# Substitutions in a nanobody against a Flavobacteriaceae sorting domain protein

The target is a secretion system C-terminal sorting domain-containing protein from Flavobacteriaceae.

Target sequence, possibly a single domain of the protein: MEGFSIYPNPVSNNVFTISSASSLEKQVKLYNTVGTLVLDKIVSNKQRINVSHLNAGIYILRVIENNKTATRKLVIK

Starting nanobody, numbered sequentially along the chain: QVQLVESGGGLVQAGGSLKVSCAASGRSISNDDVAWFRQAPGKEREFVSGIILGVIKLYADSVKGRFTISRDNTKNTVSLQMDSLKPEDTAVYYCAATDKDDYDIDNSKDWDYWGQGTQVTVSS

Backbone model:
């Protein structure tokens, strides 16, 4: 996925942002370390994503755009 | 610097099993993220499985339930047990490692260290 970025990471104020080179909608999935899906949203490019309902910890972020996938570690403080 | 060397590839019939191993030298990879990628002829290198942050095991959907990744930090090795093999699993299997925190796990270009690969061929 060209130009893929997440920020901030770590997330310290309950909000993070995802972006890529494309303005296409993105499906955002967040999994805890045992594989449980804890967030599943469709967002616009650079849309802020609220995670205030999630405990501090490490999560696996999967983002799907136009059949392309990016997988990142996300740290929530 | 770390060097990665894969072994254990070979020819196996469909439905069979094979274990590939990756030995690291030069430094310990116990604090690295580690992964297996594979590349079939004419295709791009694709993520197969990884161990992230020492404990989180990830699998591509195409291999989930059939492949098992494991790590032995005492031997500085990473292994991939491949069961119920299919002809579409035929590829060169590559071991990869990185000590980066912020990267795209699915993107082979984001991994820093690579072995030379080991050929796995599954006949029908």
């Amino acid at each position: 996925m060209e130009g893929f970025s997440i920020y901030p990471n770590p997330v310290s104020n309950n909000v993070f942002t995802i972006s890529s080179a494309s303005s296409l909608e993105k499906q955002v999935k967040l999994y805890n370390t045992v594989g449980t899906l804890v967030l599943d949203k469709i967002v616009s490019n650079k849309q802020r994503i609220n995670v205030s309902h999630l405990n501090a910890g490490i999560y696996i972020l999967r983002v799907i755009e136009n059949n392309k996938t990016a997988t990142r570690k996300l740290v929530i403080k | 610097q770390v060097q990665l060397v894969e072994s254990g590839g070979g020819l196996v019939q469909a439905g069979g099993s094979l274990k590939v191993s990756c030995a690291a030298s030069g430094r310990s990879i116990s604090n690295d993220d580690v992964a297996w990628f594979r590349q079939a002829p004419g295709k791009e290198r694709e993520f197969v499985s990884g161990i992230i942050l020492g404990v989180i095991k990830l699998y591509a959907d195409s291999v989930k339930g059939r492949f098992t990744i494991s790590r032995d930090n005492t031997k500085n090795t990473v292994s991939l047990q491949m069961d119920s093999l299919k002809p579409e699993d035929t590829a060169v299997y590559y071991c990869a490692a990185t000590d980066k925190d912020d990267y795209d796990i699915d993107n082979s270009k984001d991994w820093d260290y690579w072995g030379q690969g080991t050929q796995v061929t599954v006949s029908s």

All structures and binding effects described here are computed, and none is measured.

## Step 1: Asp101 to glutamate, Asp106 to asparagine

The starting design, our first reference, receives glutamate in place of Asp101 and asparagine in place of Asp106, both in CDR3. Asp101 only grazes the target's Lys73, while Asp106 hydrogen-bonds to the backbone and side chain of the target's Thr71.

With this pair, predicted binding gets better, and the variant becomes the reference. The backbone of Glu101 now hydrogen-bonds to Lys73. Asn106 keeps the bonds to Thr71, as an amide of similar size can, and also rests against the target's Thr69. Either substitution could account for the gain.

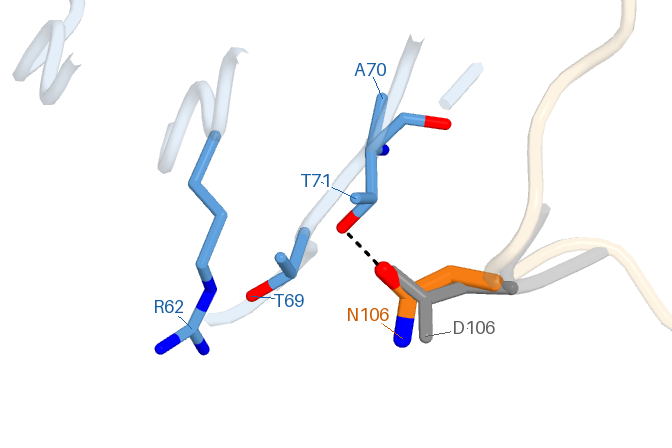
Asparagine in place of Asp106, with the old side chain gray, the new one orange and the target's Arg62, Thr69, Ala70 and Thr71 blue. Each close-up shows one of several predicted models, with close polar atoms joined by dashes; the description keeps to bonds found in a majority of the models.

## Step 2: Ile56 to lysine, Asp102 to alanine

The binder takes lysine in place of Ile56 and alanine in place of Asp102. Ile56, in CDR2, lies against the target's Thr33 and Ile60, and Asp102 forms a salt bridge with the target's Arg72.

This variant is predicted to lose much of its affinity, so the reference stays. No reliable bound structure emerges. Putting a charge on a nonpolar contact and removing a salt bridge are both plausible causes.

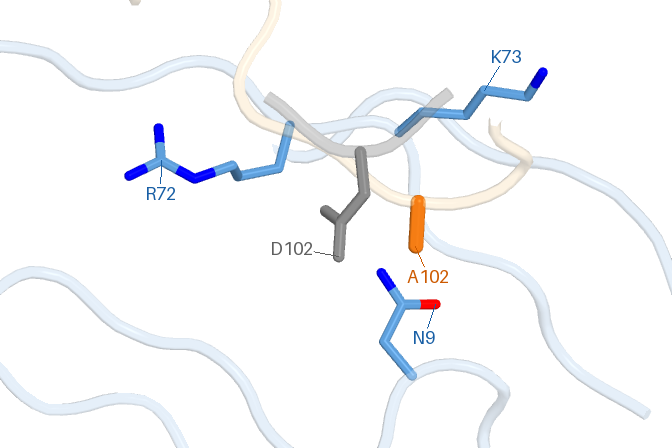
Alanine in place of Asp102, with the target's Asn9, Arg72 and Lys73.

## Step 3: Asp33 to phenylalanine

Here CDR1 has phenylalanine in place of Asp33, whose carboxylate pairs with the target's Lys73.

The computed binding call is a large loss, and the substitution is dropped. The binder has no dependable position on the target. A bulky, uncharged ring probably cannot stand in for a short acid beside the lysine.

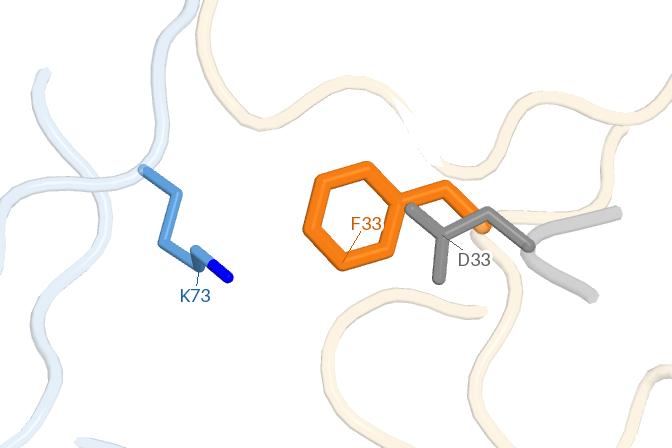
Phenylalanine in place of Asp33, with the target's Lys73.

## Step 4: Ile56 to tryptophan, Ile105 to glutamine

This step puts tryptophan in place of Ile56, which touches the target's Thr33 and Ile60, and glutamine in place of Ile105. Ile105 leans on the target's Thr71, and their backbones are hydrogen-bonded.

If both are introduced, the predicted verdict is severe impairment, and neither is kept. The bound arrangement becomes uncertain. Tryptophan may be too large for its site, or glutamine may lose the support that branched isoleucine gives an extended backbone.

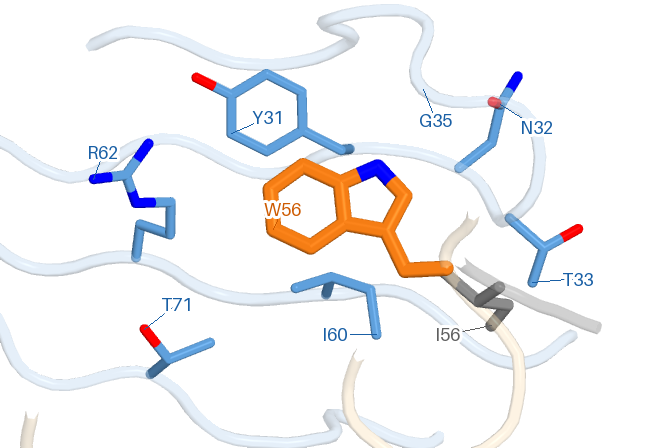
Tryptophan in place of Ile56, with target residues including Thr33, Ile60 and Arg62.

## Step 5: Leu58 to tyrosine, Tyr103 to proline

Next come tyrosine in place of the binder's Leu58 and proline in place of its Tyr103. The leucine sits against the target's Ile60, and the backbone of Tyr103 hydrogen-bonds to the target's Arg72.

In modelled binding, this is a steep regression from the reference, which stands. The complex cannot be placed with confidence. Proline restricts the backbone and lacks an amide hydrogen, so it could disturb the bond to Arg72, though crowding at position 58 is also possible.

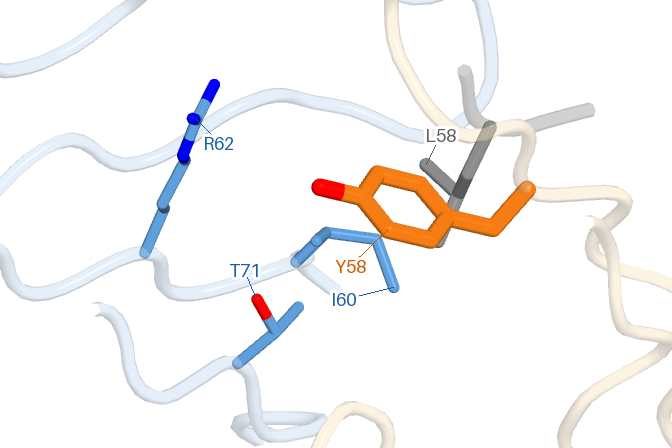
Tyrosine in place of Leu58, with the target's Ile60, Arg62 and Thr71.

## Step 6: Lys100 to proline, Ile105 to glycine

CDR3 now has proline in place of Lys100 and glycine in place of Ile105. Lys100 just brushes the target's Lys73, while Ile105 meets the target's Thr71 through both backbone and side chain.

When it comes to this pair, predicted binding gets far worse, and both are discarded. No convincing complex results. Glycine removes the side-chain contact and loosens the backbone, which may matter here, but the proline could also distort the loop.

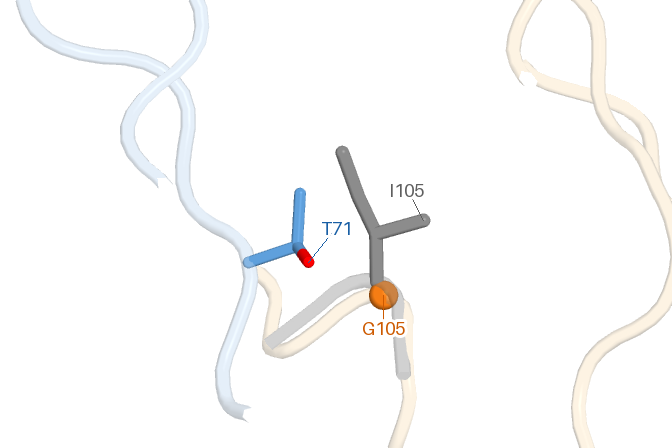
Glycine in place of Ile105, laid onto the earlier design's pose beside the target's Thr71.

## Step 7: Glu101 to tryptophan

The substitution is tryptophan in place of Glu101, a binder residue that holds the target's Lys73 through a backbone hydrogen bond.

The tryptophan variant is expected to gain affinity, and it becomes the reference. The backbone bond survives, and the indole now lies against the target's Lys73 and Val75. Lysine has a long hydrocarbon stem beneath its charge, so a broad ring can cover that stem and the valine together. This added nonpolar contact likely explains the gain.

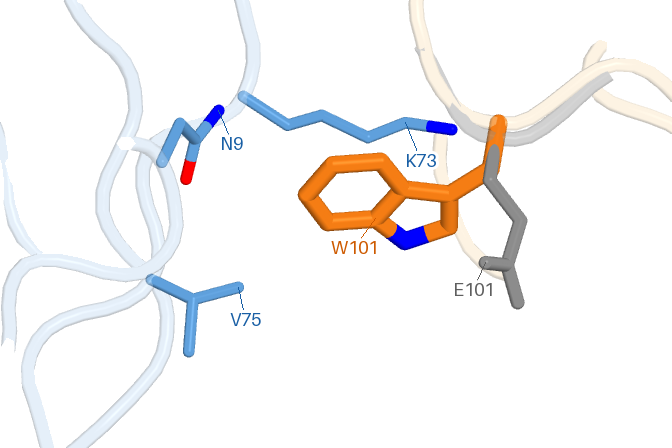
Tryptophan in place of Glu101, with the target's Asn9, Lys73 and Val75.

## Step 8: Trp101 to tyrosine, Tyr103 to glutamate

The binder gets tyrosine in place of Trp101 and glutamate in place of Tyr103. Trp101 covers the target's Lys73 and Val75, and the backbones at positions 101 and 103 bond to its Lys73 and Arg72, respectively.

The predicted call is a heavy loss, leaving the reference unchanged. There is no trustworthy bound structure to inspect. Earlier references had acids at 101, so a smaller ring alone seems an unlikely explanation. Suspicion falls on position 103, although this pair cannot settle it.

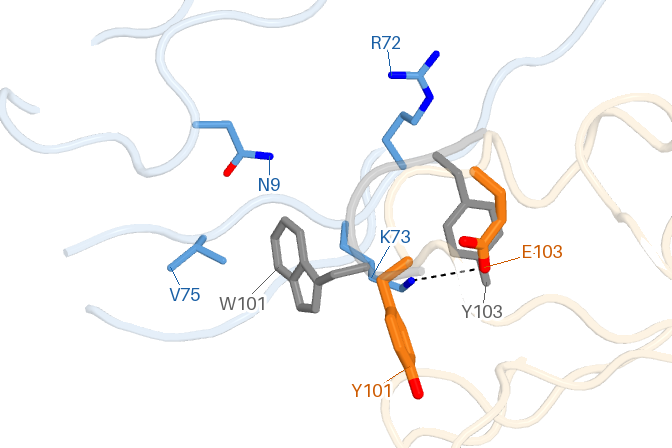
Tyrosine in place of Trp101 and glutamate in place of Tyr103, with the target's Asn9, Arg72, Lys73 and Val75.

## Step 9: Asp102 to asparagine, Asn106 to phenylalanine

This variant carries asparagine in place of Asp102, the partner of the target's Arg72, and phenylalanine in place of Asn106, which touches the target's Thr69 and bonds to its Thr71.

With both introduced, the computed verdict is major impairment, and the pair is set aside. The binder finds no well-defined placement. Asparagine gives up the charge of the salt bridge, and a phenyl ring cannot replace an amide's hydrogen bonds. Either loss might suffice.

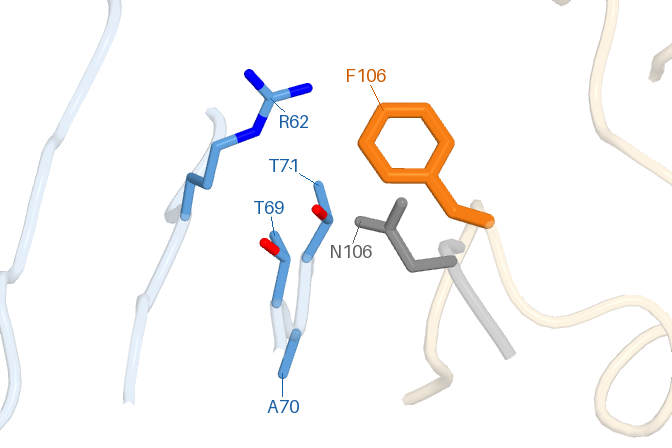
Phenylalanine in place of Asn106, with the target's Arg62, Thr69, Ala70 and Thr71.

## Step 10: Asp102 to proline

The only substitution is proline in place of the binder's Asp102, which is salt-bridged to the target's Arg72.

Predicted binding falls far behind the reference, so the aspartate stays. Again the complex is unresolved. This isolates position 102 as sensitive, but proline both removes the charge and constrains the backbone, so the salt bridge may be only part of the reason.

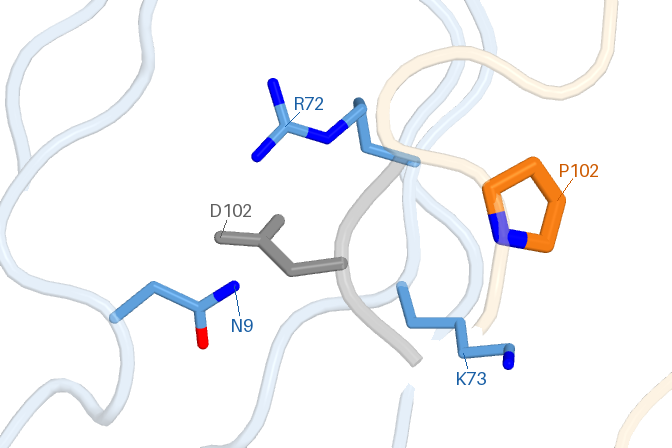
Proline in place of Asp102, laid onto the earlier design's pose with the target's Asn9, Arg72 and Lys73.

## Step 11: Tyr59 to leucine, Asp104 to asparagine

The binder receives leucine in place of Tyr59 and asparagine in place of Asp104. Tyr59, in CDR2, skims the target's Arg62. Asp104 touches the target's Ala70 and hydrogen-bonds to the backbone of its Thr71.

For these substitutions, predicted binding stays about where it was, and the reference is retained. Leu59 makes no lasting contact, while Asn104 reproduces the aspartate's interactions. Size and hydrogen bonding therefore seem to matter more than charge at 104.

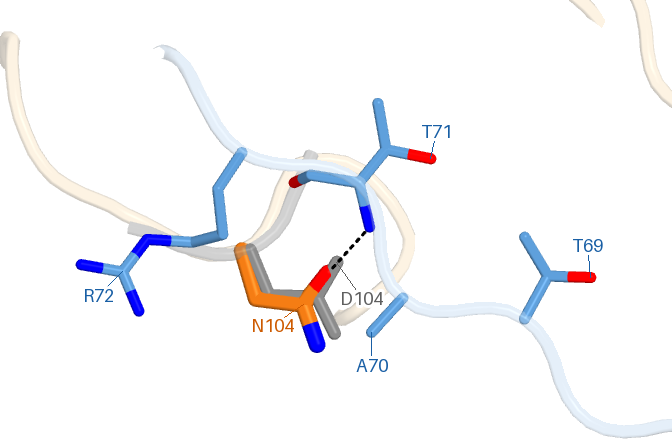
Asparagine in place of Asp104, with the target's Thr69, Ala70, Thr71 and Arg72.

## Step 12: Lys57 to proline, Asp99 to proline

Proline goes in place of Lys57 in CDR2 and in place of Asp99 in CDR3. Neither original residue has a consistent contact with the target.

This variant is predicted to gain affinity and becomes the reference. Neither proline touches the target steadily, and the binder's Leu53 and Ile56 actually lose contact with the target's Ile58 and Ile60, respectively. The contacts do not explain the gain. Stiffer loops are one possibility, and neither proline can be credited alone.

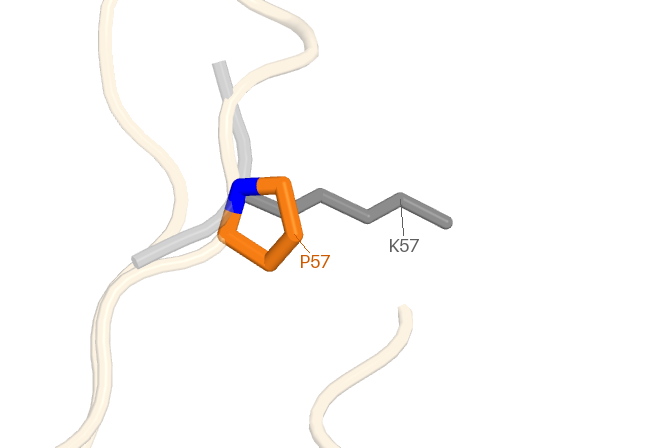
Proline in place of Lys57, with no target residue near enough to be drawn.

## Step 13: Leu53 to aspartate, Ile56 to histidine

CDR2 takes aspartate in place of Leu53, which rests on the target's Lys73, and histidine in place of Ile56, which rests on the target's Thr33.

The modelled binding call is a loss, and both are dropped. Asp53 hardly reaches Lys73, despite the opposite charges. His56 hydrogen-bonds to the target's backbone at Thr33 and Gly35 and touches its Val34, while the binder's Val55 and Leu58 settle against the target's Ile60. However, the binder's Trp101 loses its backbone bond to Lys73. The weaker hold on that lysine may outweigh the new contacts.

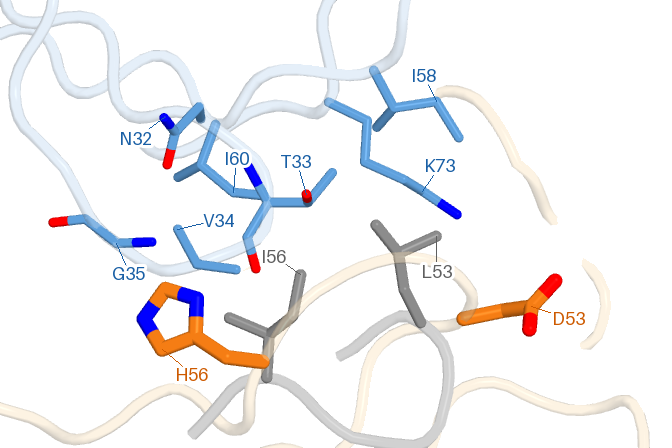
Histidine in place of Ile56 and aspartate in place of Leu53, with target residues including Thr33, Val34, Gly35 and Lys73.

## Step 14: Asp102 to lysine, Asp104 to proline

Here the binder has lysine in place of Asp102, which pairs with the target's Arg72, and proline in place of Asp104, which contacts the target's Ala70 and the backbone of its Thr71.

If these are introduced, the expected verdict is severe impairment, so the reference holds. No credible binding mode appears. Lysine would bring a like charge toward Arg72, and proline has no side-chain group to bond with Thr71. Either could be responsible.

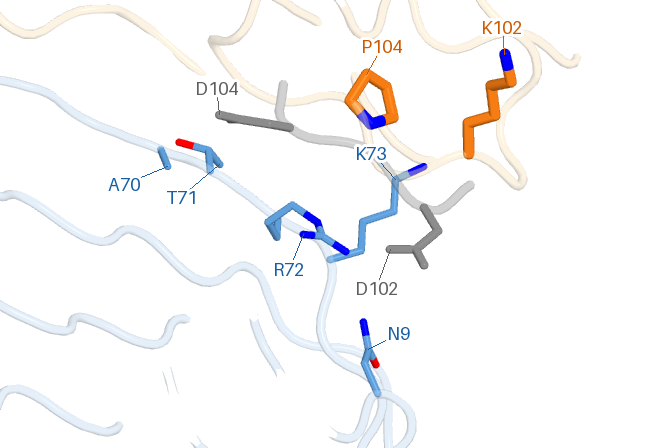
Proline in place of Asp104 and lysine in place of Asp102, laid onto the earlier design's pose with target residues including Ala70, Thr71 and Arg72.

## Step 15: Asp104 to tryptophan, Asn106 to leucine

CDR3 gets tryptophan in place of Asp104 and leucine in place of Asn106. Both original residues hydrogen-bond to the target's Thr71 and touch its Ala70, and Asn106 also touches its Thr69.

The prediction is a large regression from the reference, and the pair is rejected. Trp104 spreads across the target's Phe4, Ile6 and Ala70 through Arg72, and Leu106 lies on Thr69 and Thr71. Yet neither hydrogen-bonds to Thr71, and the binder's Trp101 and Tyr103 lose their backbone bonds to Lys73 and Arg72. Extra nonpolar contact apparently cannot repay the loss of this network.

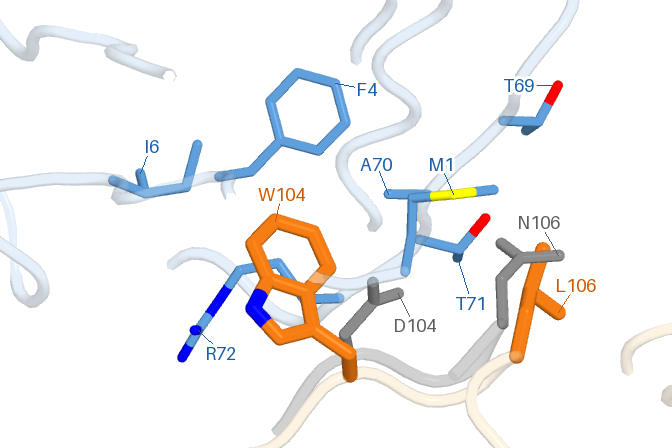
Tryptophan in place of Asp104 and leucine in place of Asn106, with target residues including Phe4, Ile6, Thr71 and Arg72.

## Step 16: Leu58 to arginine

This step puts arginine in place of the binder's Leu58, which now only lightly touches the target's Ile60 and Thr71.

When it comes to arginine here, computed binding gets much worse, and leucine stays. The binder's placement becomes unreliable. A long, positive side chain may lack room or be repelled by the target's nearby Arg62. Limited room would also fit the earlier tyrosine variant.

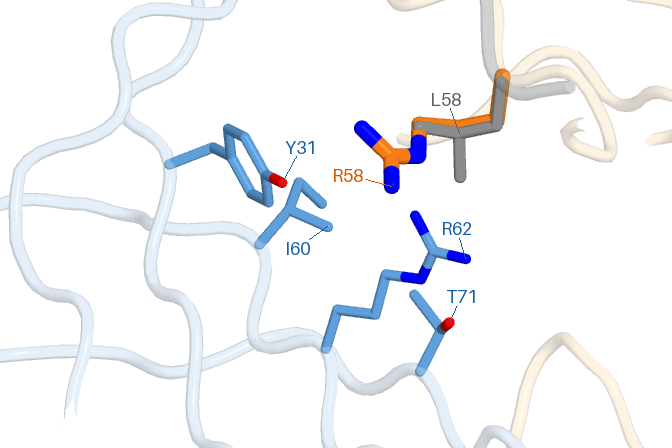
Arginine in place of Leu58, with the target's Tyr31, Ile60, Arg62 and Thr71.

## Step 17: Asn106 to tyrosine

The binder takes tyrosine in place of Asn106, which lies against the target's Thr69 and Ala70 and hydrogen-bonds to its Thr71.

The tyrosine variant is predicted to lose a great deal of affinity and is not kept. Tyr106 touches Thr71 without bonding to it. CDR2 gains contact with the target's Ile58 and Ile60, but Trp101 loses its backbone bond to Lys73, and the framework's Asp61 loses a salt bridge with the target's Arg62. Position 106 seems to need a small polar group, consistent with the phenylalanine and leucine variants.

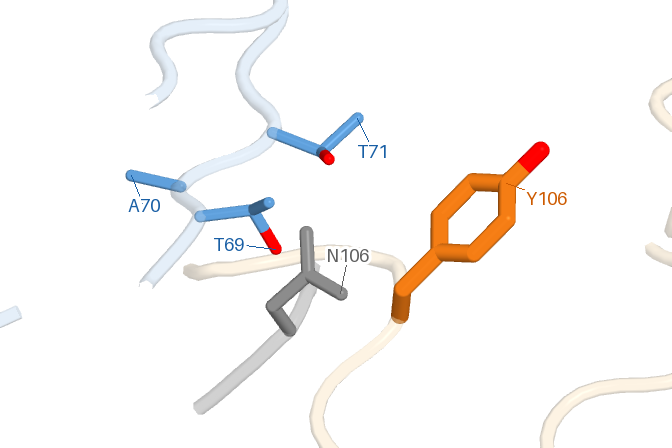
Tyrosine in place of Asn106, with the target's Thr69, Ala70 and Thr71.

## Step 18: Asp33 to glutamate

CDR1 has glutamate in place of Asp33, the salt-bridge partner of the target's Lys73.

The predicted binding call is a large loss, so aspartate remains. Glu33 keeps the salt bridge, but the binder's Trp101 slips off the target's Val75. The longer side chain may shift the fit around Lys73, though the contacts only partly explain so large an effect.

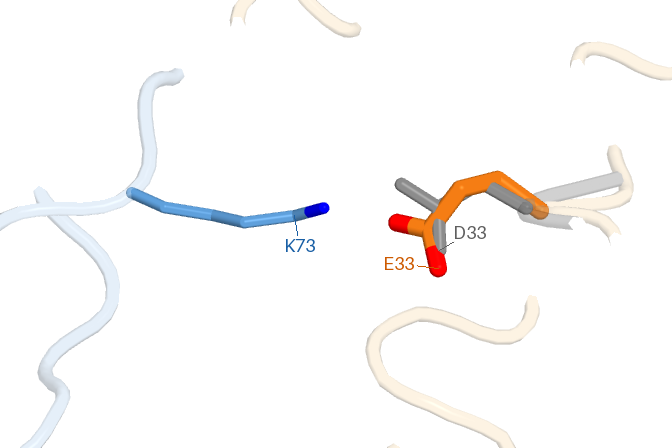
Glutamate in place of Asp33, with the target's Lys73.

## The resulting design

The best design is the reference from step 12, predicted to bind far better than the start. It carries Pro57, Pro99, Trp101 and Asn106, and its interface is modelled with confidence.

Its sequence: QVQLVESGGGLVQAGGSLKVSCAASGRSISNDDVAWFRQAPGKEREFVSGIILGVIPLYADSVKGRFTISRDNTKNTVSLQMDSLKPEDTAVYYCAATPKWDYDINNSKDWDYWGQGTQVTVSS

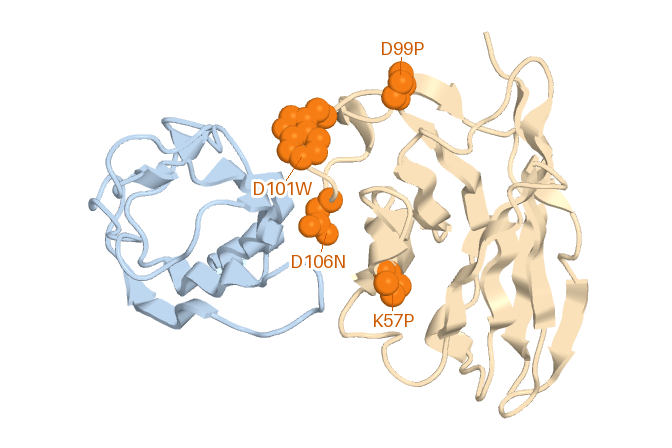
The whole final complex, with the target pale blue, the binder pale orange and the side chains that differ from the start as orange spheres.

## What this target wants from a binder

The predictions favor a CDR3 that runs along the target's strand from Thr69 to Val75, with backbone hydrogen bonds from binder positions 101, 103 and 105. They favor tryptophan at 101, covering the target's Ile58, Lys73 and Val75, and aspartate at 102, facing its Arg72. Positions 104 and 106 suit small polar side chains that bond to Thr71. Tyr103 and Ile105 are prudent to keep, although neither was changed alone.

Elsewhere on the binder, the models favor aspartate specifically at 33, paired with the target's Lys73. Aliphatic CDR2 residues support the site, with Ile52 and Leu53 on that lysine, Ile56 on the target's Thr33, and leucine retained at 58. The framework's Asp61 pairs with the target's Arg62, although the binder's Lys64 puts a like charge nearby. Prolines at 57 and 99 are favored as a pair, for reasons the contacts do not reveal.

The predictions argue against proline or loss of the acid at 102, longer side chains at 33, arginine at 58, and bulky replacements that trade the hydrogen bonds to Thr71 for nonpolar contact.